Student: The binder covers a mostly helical surface of an Rrf2 family transcriptional regulator, where a stretch early in the chain, including a loop, lies beside residues near the C-terminus.

The target sequence is: MKYSLQLSDAIHILAYIHIFQGTDLLSSDMIASSIETNPTNVRKIMSQLKKADLIHTTSGKPTPVLAKAPENINLLEIYRSIEGNTNLIQVDPKTNPNCVVGANIQEVLAATYSRLQKKVEEEMTVITLDGLIKQIALSEKEKRPENQPLVEKFL

The starting minibinder, 89 residues long, is: GLEAKKRKVDREYKRVKKALEKYIREVGSEKVRRLTQMTLIVYYHFYIFQQRAKSLEGFDDLKKRQDKFVEKIRDKNEELYNIVKKALS

This is the structural model for those sequences.
């Protein structure tokens, strides 16, 4: 099973942009430092998010904003902005067609994986960025109460 | 070098933190207290990004932006600005 770290980074970028909105902390370098990745990776993902109309940017200014309210951004939209229509679980494309198993396993698993993918996508539709940000804000409040003024409005 | 600059910023942060925590306790205005808390939070985040900087160029850019943030405080509350500047001196 293969998971994209870029999906995690995309969610991180979106949450960061919303939480630090109105501050001077929104450059791609600062976002990259929060993730512990390079700024080129952040700019690549932000370009994908912009193309998917999940963020707006202003040329030459470190002032990205969410394109819509976080309660209207679901995990499926974020997933598709990064992975397109690819499935999480892939069937091995190379099996021996002269074997009773190898001749048939690909289409049997494709059907099974399609059902699993549908259920995953249904769940992704109900998970919102707003819900994830609330969980982040609650966790931060518990870990570092001194940061409460930054995060309390997201609770 | 980079490490010497990081040590200087660490000392500056400790002084700013101490000064702002004192002001938070002493100031009577809830509006000013909230402004001071947010000032410390933003200053702290610049500080942690500076400590993680891997190059002088990256560090210097972060420091320049932090300095600009500090100068903007004057427009919001001159007393708070003076407290931060004194701590940095």
């Amino acid at each position: 099973m293969k998971y994209s770290l870029q999906l995690s980074d995309a969610i991180h970028i979106l949450a960061y942009i919303h939480i630090f909105q109105g501050t001077d902390l929104l450059s791609s370098d600062m976002i990259a430092s929060s993730i512990e990745t390079n700024p080129t990776n952040v700019r690549k993902i932000m370009s994908q998010l912009k193309k998917a109309d999940l963020i707006h940017t202003t040329s030459g200014k470190p002032t990205p904003v969410l394109a819509k309210a976080p309660e209207n951004i679901n995990l499926l939209e974020i997933y598709r902005s990064i992975e397109g229509n690819t499935n999480l679980i892939q069937v091995d494309p190379k099996t021996n067609p002269n074997c009773v198993v190898g001749a048939n396993i690909q289409e049997v698993l494709a059907a099974t994986y399609s059902r699993l993918q549908k259920k995953v996508e249904e769940e992704m539709t109900v998970i919102t960025l707003d819900g994830l940000i609330k969980q982040i804000a609650l966790s931060e409040k518990e870990k570092r109460p001194e940061n409460q003024p930054l995060v309390e409005k997201f609770l | 070098g980079l490490e010497a600059k990081k040590r200087k910023v660490d000392r500056e942060y400790k002084r700013v933190k101490k000064a702002l925590e004192k002001y938070i306790r002493e100031v009577g205005s809830e509006k000013v207290r909230r402004l001071t808390q947010m000032t410390l939070i933003v200053y702290y985040h610049f500080y942690i990004f500076q400590q993680r900087a891997k190059s002088l160029e990256g560090f210097d850019d972060l420091k320049k932006r932090q300095d600009k943030f500090v100068e903007k405080i004057r427009d919001k509350n001159e007393e708070l600005y003076n407290i931060v500047k004194k701590a940095l001196s």

How do they meet?

Tutor: The binder's second and third helices face the target's hydrophobic Phe20, Leu25, Met30, Pro149 and Leu150, along with its acidic Asp24, Asp29 and Glu36. None of these binders has been made or tested; structures and binding effects alike are predictions. Each round mutates the template, the best binder so far, and is compared with it.

Student: Will aspartate 61 to arginine let the binder engage the target more strongly?

Tutor: Yes, far more strongly, by prediction. Asp61, on the binder's third helix, sits near the target's Asp29, another negative charge. Arg61 only grazes that residue, so relief of repulsion is the likely benefit. The binder also gains contacts from Val42 to target Thr23 and from Arg65 to target Asp29. This becomes the template.

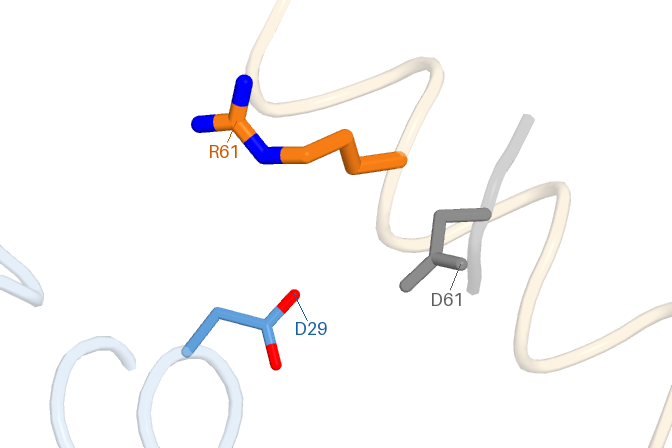
Aspartate 61 to arginine, with the old side chain gray, the new one orange and the target's Asp29 blue. Here and below, any dashes link polar atoms that lie close in one sampled model; a bond that most other predictions lack is treated as absent in the text.

Student: Does glycine 58 to methionine weaken or strengthen the grip?

Tutor: Neither, the predicted grip is essentially unchanged. Gly58, on the third helix, has no steady partner. Methionine reaches the target's Pro39, but binder Arg65 stops resting against target Asp29, perhaps offsetting the gain. The template stays.

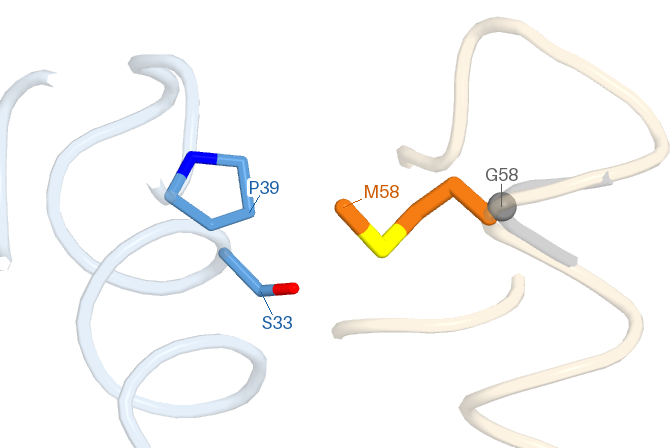
Glycine 58 to methionine, with target Ser33 and Pro39.

Student: Do arginine 34 to lysine and phenylalanine 49 to leucine make this a weaker binder?

Tutor: Yes, it is predicted to be far weaker. On the template's second helix, Arg34 forms a salt bridge with target Glu152, and Phe49 lies against target Ser33 and Ser34. The variant cannot be placed reliably on the target. Both replacements have less reach, but either could be responsible, and neither is kept.

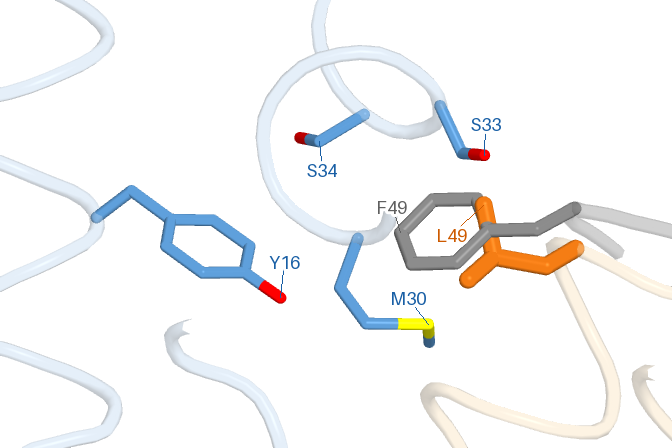
Phenylalanine 49 to leucine, with target Tyr16, Met30, Ser33 and Ser34.

Student: Will tyrosine 44 to arginine, together with glycine 58 to methionine, give stronger engagement?

Tutor: Yes, stronger in the prediction. Tyr44, on the second helix, only brushes the target's Arg144 and Asn147, whereas arginine hydrogen-bonds to Asn147. Binder Met58 again meets target Pro39. Since methionine alone changes little, the arginine probably makes the difference. Both mutations enter the template.

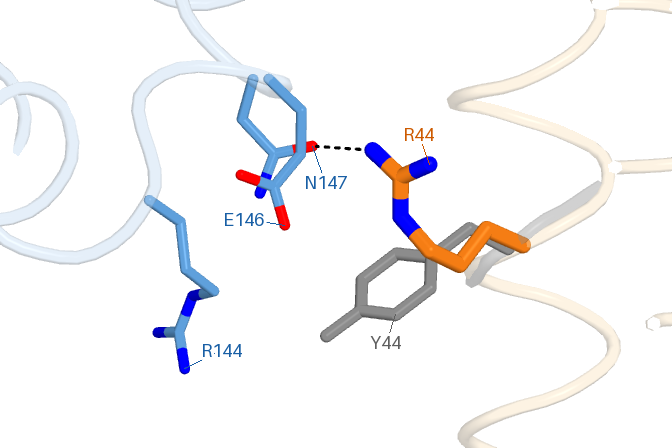
Tyrosine 44 to arginine, with target Arg144, Glu146 and Asn147.

Student: Does histidine 45 to leucine loosen or tighten the hold?

Tutor: It greatly loosens the modelled hold. His45, on the second helix, touches the target's Phe20 and Leu25, while leucine keeps only Phe20. Other binder contacts, with target Thr23, Asp24 and Ser27, vanish too. The ring seems to seat the binder against this loop in a way that greater hydrophobicity cannot replace. His45 stays.

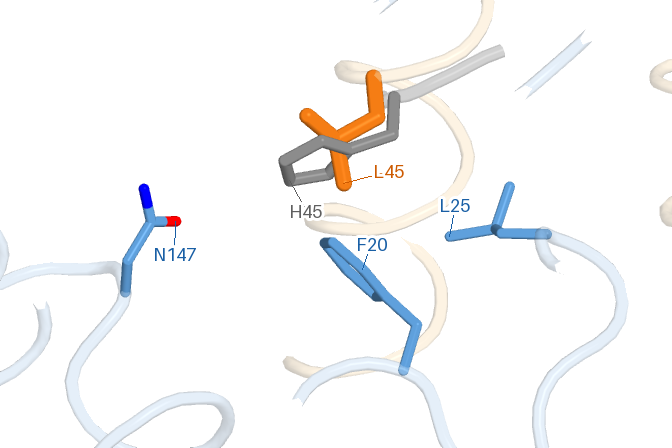
Histidine 45 to leucine, with target Phe20, Leu25 and Asn147.

Student: Is the binder weaker with arginine 34 to histidine and arginine 61 to tyrosine?

Tutor: No, computed binding is about the same. In this template the two arginines form salt bridges with target Glu152 and Asp29, respectively. His34 merely skims target Pro149, while Tyr61 leans on target Asp29 and hydrogen-bonds to Ser27. Binder Met58 loses target Pro39, and binder Arg65 loses target Ser27. The tyrosine's contacts may balance these losses. The template is unchanged.

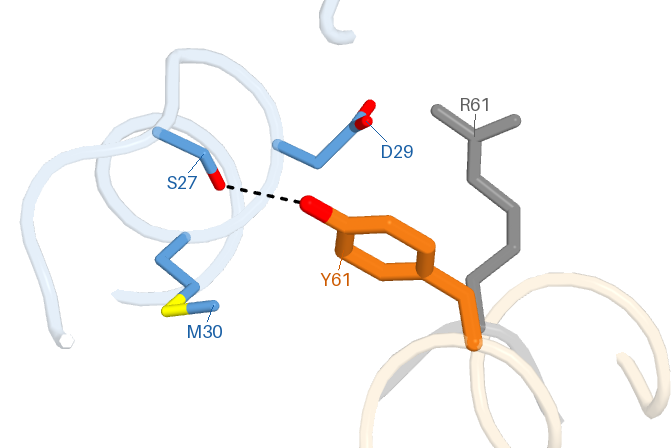
Arginine 61 to tyrosine, with target Ser27, Asp29 and Met30.

Student: Will phenylalanine 46 to asparagine and phenylalanine 49 to tyrosine make it bind more strongly?

Tutor: No, it is expected to bind far less strongly. On the binder's second helix, Phe46 covers target Asp24, Leu25 and Met30, and Phe49 covers target Met30, Ser33 and Ser34. No dependable bound arrangement emerges for the variant. Added polarity plausibly suits this patch poorly, though this round cannot separate the mutations. Both are dropped.

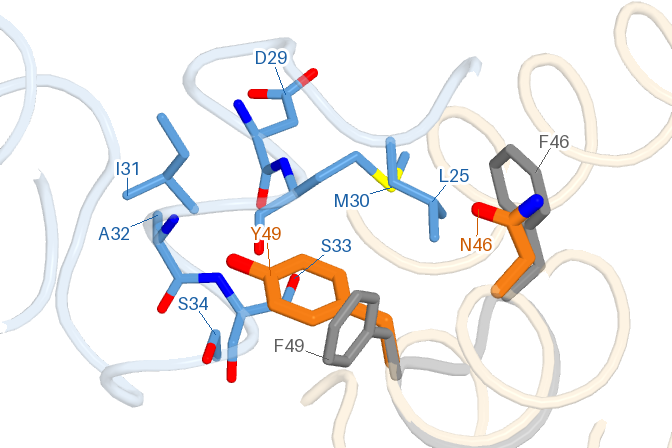
Phenylalanine 46 to asparagine and phenylalanine 49 to tyrosine, overlaid on the template's pose, with target Leu25 and Asp29 through Ser34.

Student: Does arginine 65 to aspartate weaken or strengthen the grip?

Tutor: Neither, the predicted grip hardly changes. Arg65, on the third helix, hydrogen-bonds to the target's Ser27, pairs with its Asp29 and touches its Met30. Aspartate keeps only the Met30 contact and puts a like charge near Asp29. The contacts do not explain why that is tolerated. The template stays.

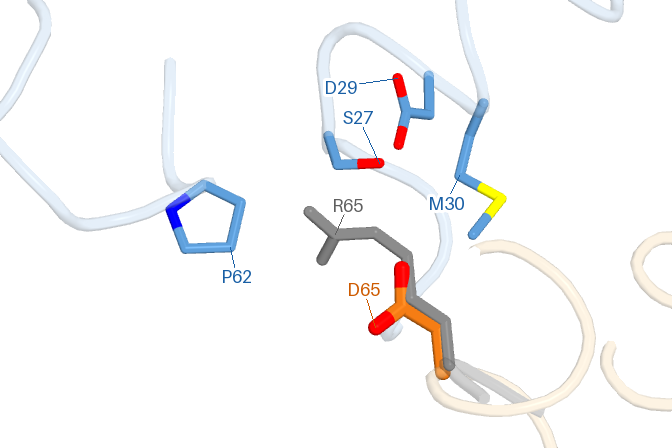
Arginine 65 to aspartate, with target Ser27, Asp29, Met30 and Pro62.

Student: Do isoleucine 41 to leucine and arginine 52 to lysine make a weaker binder?

Tutor: Yes, a far weaker one, as modelled. Both sit on the second helix. Leucine keeps isoleucine's contacts with target Asn147, Pro149 and Leu150, but lysine scarcely reaches target Glu36, with which arginine forms a salt bridge. The bridge from binder Arg34 to target Glu152 also goes. Lost charge pairing may be the cause, but leucine's different shape cannot be excluded. Neither is kept.

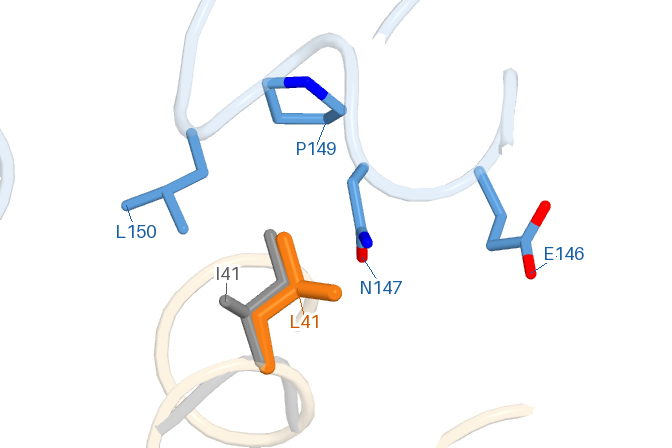
Isoleucine 41 to leucine, with target Glu146, Asn147, Pro149 and Leu150.

Student: Will valine 42 to isoleucine and isoleucine 83 to alanine let it engage more strongly?

Tutor: No, about as strongly, by prediction. At position 42, on the second helix, either side chain lies against target Thr23 and Leu25. Position 83, on the fourth helix, has no lasting target contact before or after. Binder Arg65 lets go of target Ser27, and the template remains as it is.

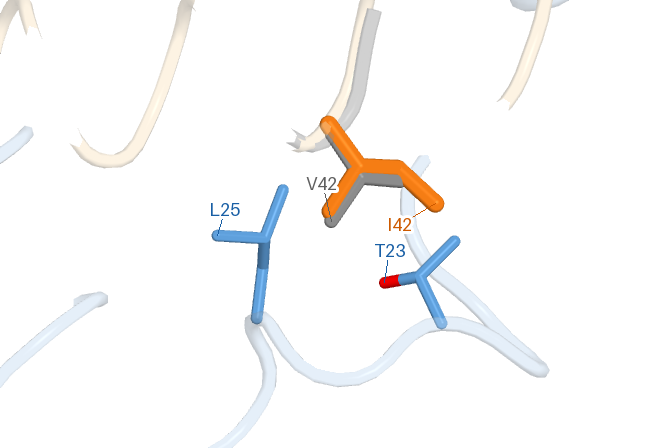
Valine 42 to isoleucine, with target Thr23 and Leu25.

Student: Which way does arginine 44 to proline move the grip?

Tutor: It sharply weakens the predicted grip. The hydrogen bond to target Asn147 disappears, and proline finds no steady partner. Binder Gln37 and Met38 also lose target Pro149, and binder Arg34 loses target Glu152. Proline lacks the backbone hydrogen that a helix needs, so distortion of the second helix could explain the spreading damage. Arg44 stays.

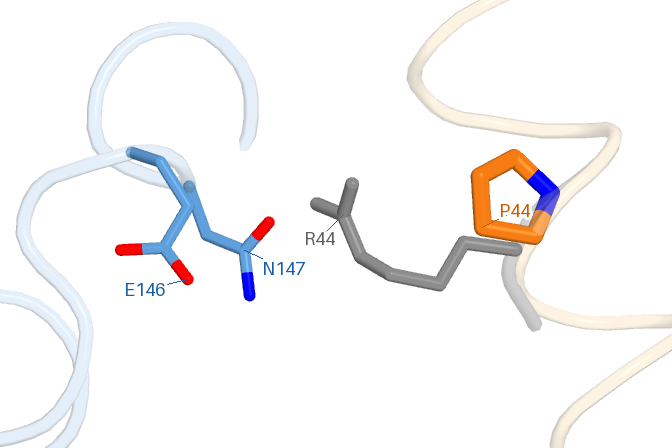
Arginine 44 to proline, with target Glu146 and Asn147.

Student: Does methionine 58 to tryptophan make the binder weaker?

Tutor: No, expected binding is essentially unchanged. Methionine touches only the target's Pro39; the large ring adds its Asp29, Ala32 and Ser33, with a hydrogen bond to Ser33. Binder Arg65 meanwhile loses target Ser27, which may cancel the benefit. Met58 stays.

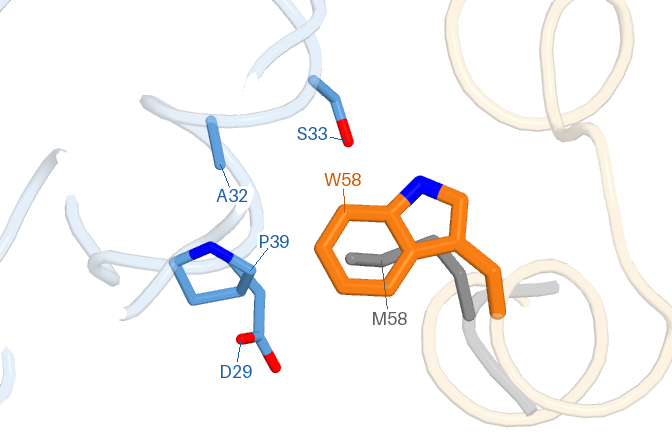
Methionine 58 to tryptophan, with target Asp29, Ala32, Ser33 and Pro39.

Student: Will phenylalanine 46 to asparagine on its own strengthen engagement?

Tutor: No, predicted engagement is far weaker. Without the ring over target Asp24, Leu25 and Met30, the binder again has no reliable placement. This mutation is therefore damaging even with binder Phe49 intact, probably because a small polar amide cannot cover the leucine and methionine. Phe46 stays.

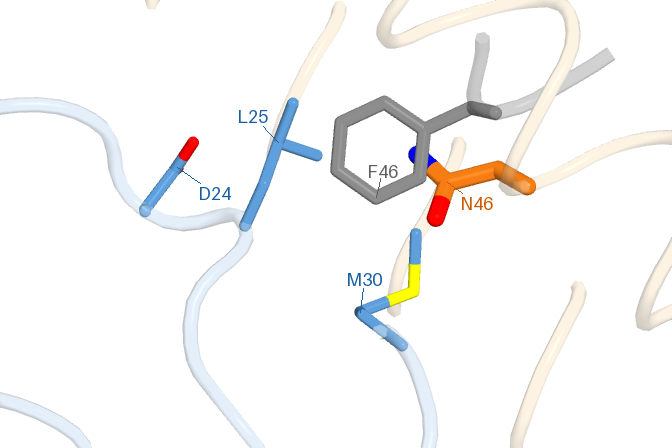
Phenylalanine 46 to asparagine, with target Asp24, Leu25 and Met30.

Student: Does glutamine 37 to glutamate loosen or tighten the hold?

Tutor: Neither, the computed hold is much the same. Both side chains reach from the second helix to target Pro149, suggesting that their shared shape matters more than charge. Binder Arg44 adds a contact with target Glu146, but the template is retained.

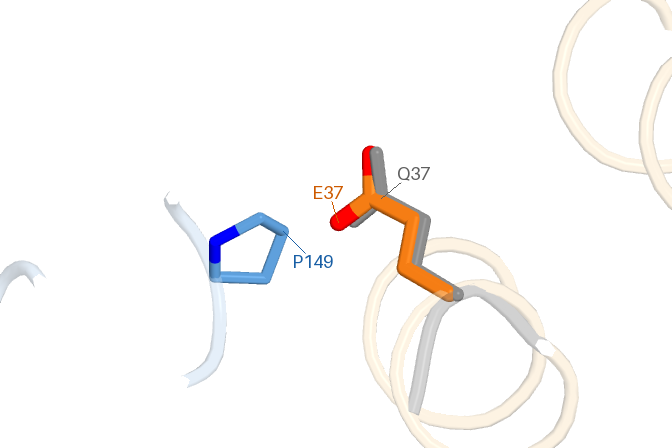
Glutamine 37 to glutamate, with target Pro149.

Student: Do valine 42 to isoleucine and arginine 65 to histidine make this a weaker binder?

Tutor: No, a stronger one, according to the prediction. Ile42 keeps valine's contacts with target Thr23 and Leu25. His65 stays against the target's Met30, gives up its Ser27 and replaces the salt bridge to its Asp29 with a hydrogen bond. The compact ring may fit better here, since the earlier pair containing Ile42 brings no gain, but neither mutation appears alone. Both join the template.

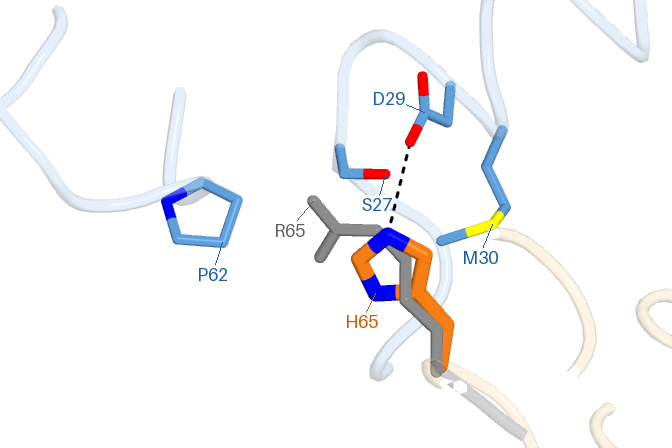
Arginine 65 to histidine, with target Ser27, Asp29, Met30 and Pro62.

Student: Do isoleucine 48 to leucine and histidine 65 to leucine weaken or strengthen the grip?

Tutor: They are predicted to weaken it greatly. Position 48, on the second helix, has no steady target contact either way. Leu65 keeps target Met30 but cannot hydrogen-bond to Asp29. Binder Gln37, Ile41 and Arg61 also lose packing against target Pro149, Asn147 and Asp29, respectively. The missing bond may matter, yet aspartate is tolerated at 65 without it, so a shift within the binder from Leu48 is also possible. Neither is kept.

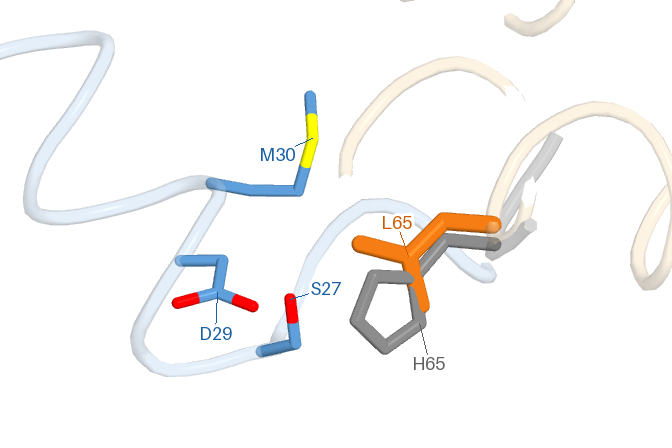
Histidine 65 to leucine, with target Ser27, Asp29 and Met30.

Student: Does methionine 38 to glycine make the binder weaker?

Tutor: Yes, weaker in the prediction. Met38, on the second helix, rests on target Pro149 and Leu150. Glycine has no side chain to cover them and may also make the helix less stable. Met38 stays.

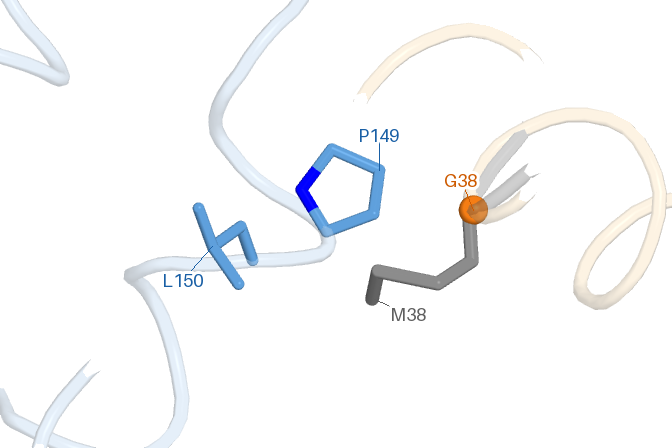
Methionine 38 to glycine, with target Pro149 and Leu150.

Student: Which design is best overall?

Tutor: The template carrying valine 42 to isoleucine, tyrosine 44 to arginine, glycine 58 to methionine, aspartate 61 to arginine and arginine 65 to histidine. Its predicted binding is far better than the starting design's, and its interface is modelled with confidence.

Its sequence is: GLEAKKRKVDREYKRVKKALEKYIREVGSEKVRRLTQMTLIIYRHFYIFQQRAKSLEMFDRLKKHQDKFVEKIRDKNEELYNIVKKALS

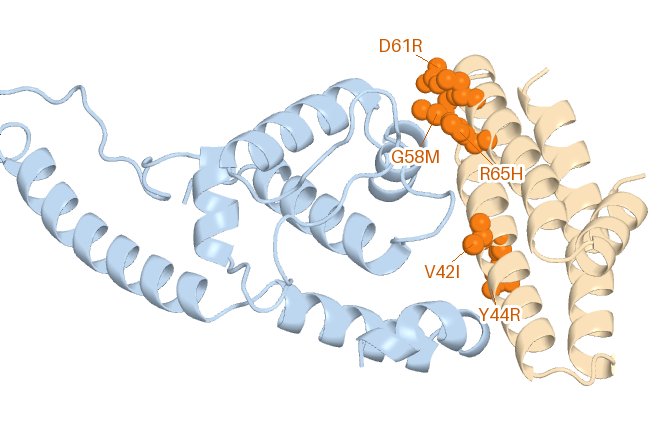
The final complex, with the target pale blue, the binder pale orange and side chains that differ from the start as orange spheres.

Student: What does this target want from a binder?

Tutor: The predictions favor an unbroken second helix with rings at its center: His45 and Phe46 over the target's Phe20, Leu25 and Met30. Binder Phe49 and Ile42 flank them, though their separate contributions are unresolved. Hydrophobic Met38 and Ile41 cover the target's Pro149 and Leu150.

Around that core, they favor polar partners: binder Arg44 for target Asn147, binder Arg52 for target Glu36, and binder Arg61 and His65 for target Asp29, with the evidence for Arg52 and His65 coming from paired mutations. Binder positions 37 and 58 tolerate the alternatives tried, and tyrosine appears acceptable at 61.

They disfavor aspartate at 61, proline at 44, glycine at 38, leucine at 45 and asparagine at 46. Even conservative pairs, at 34 and 49 or at 41 and 52, carry a large predicted cost, as do leucines at 48 and 65 together.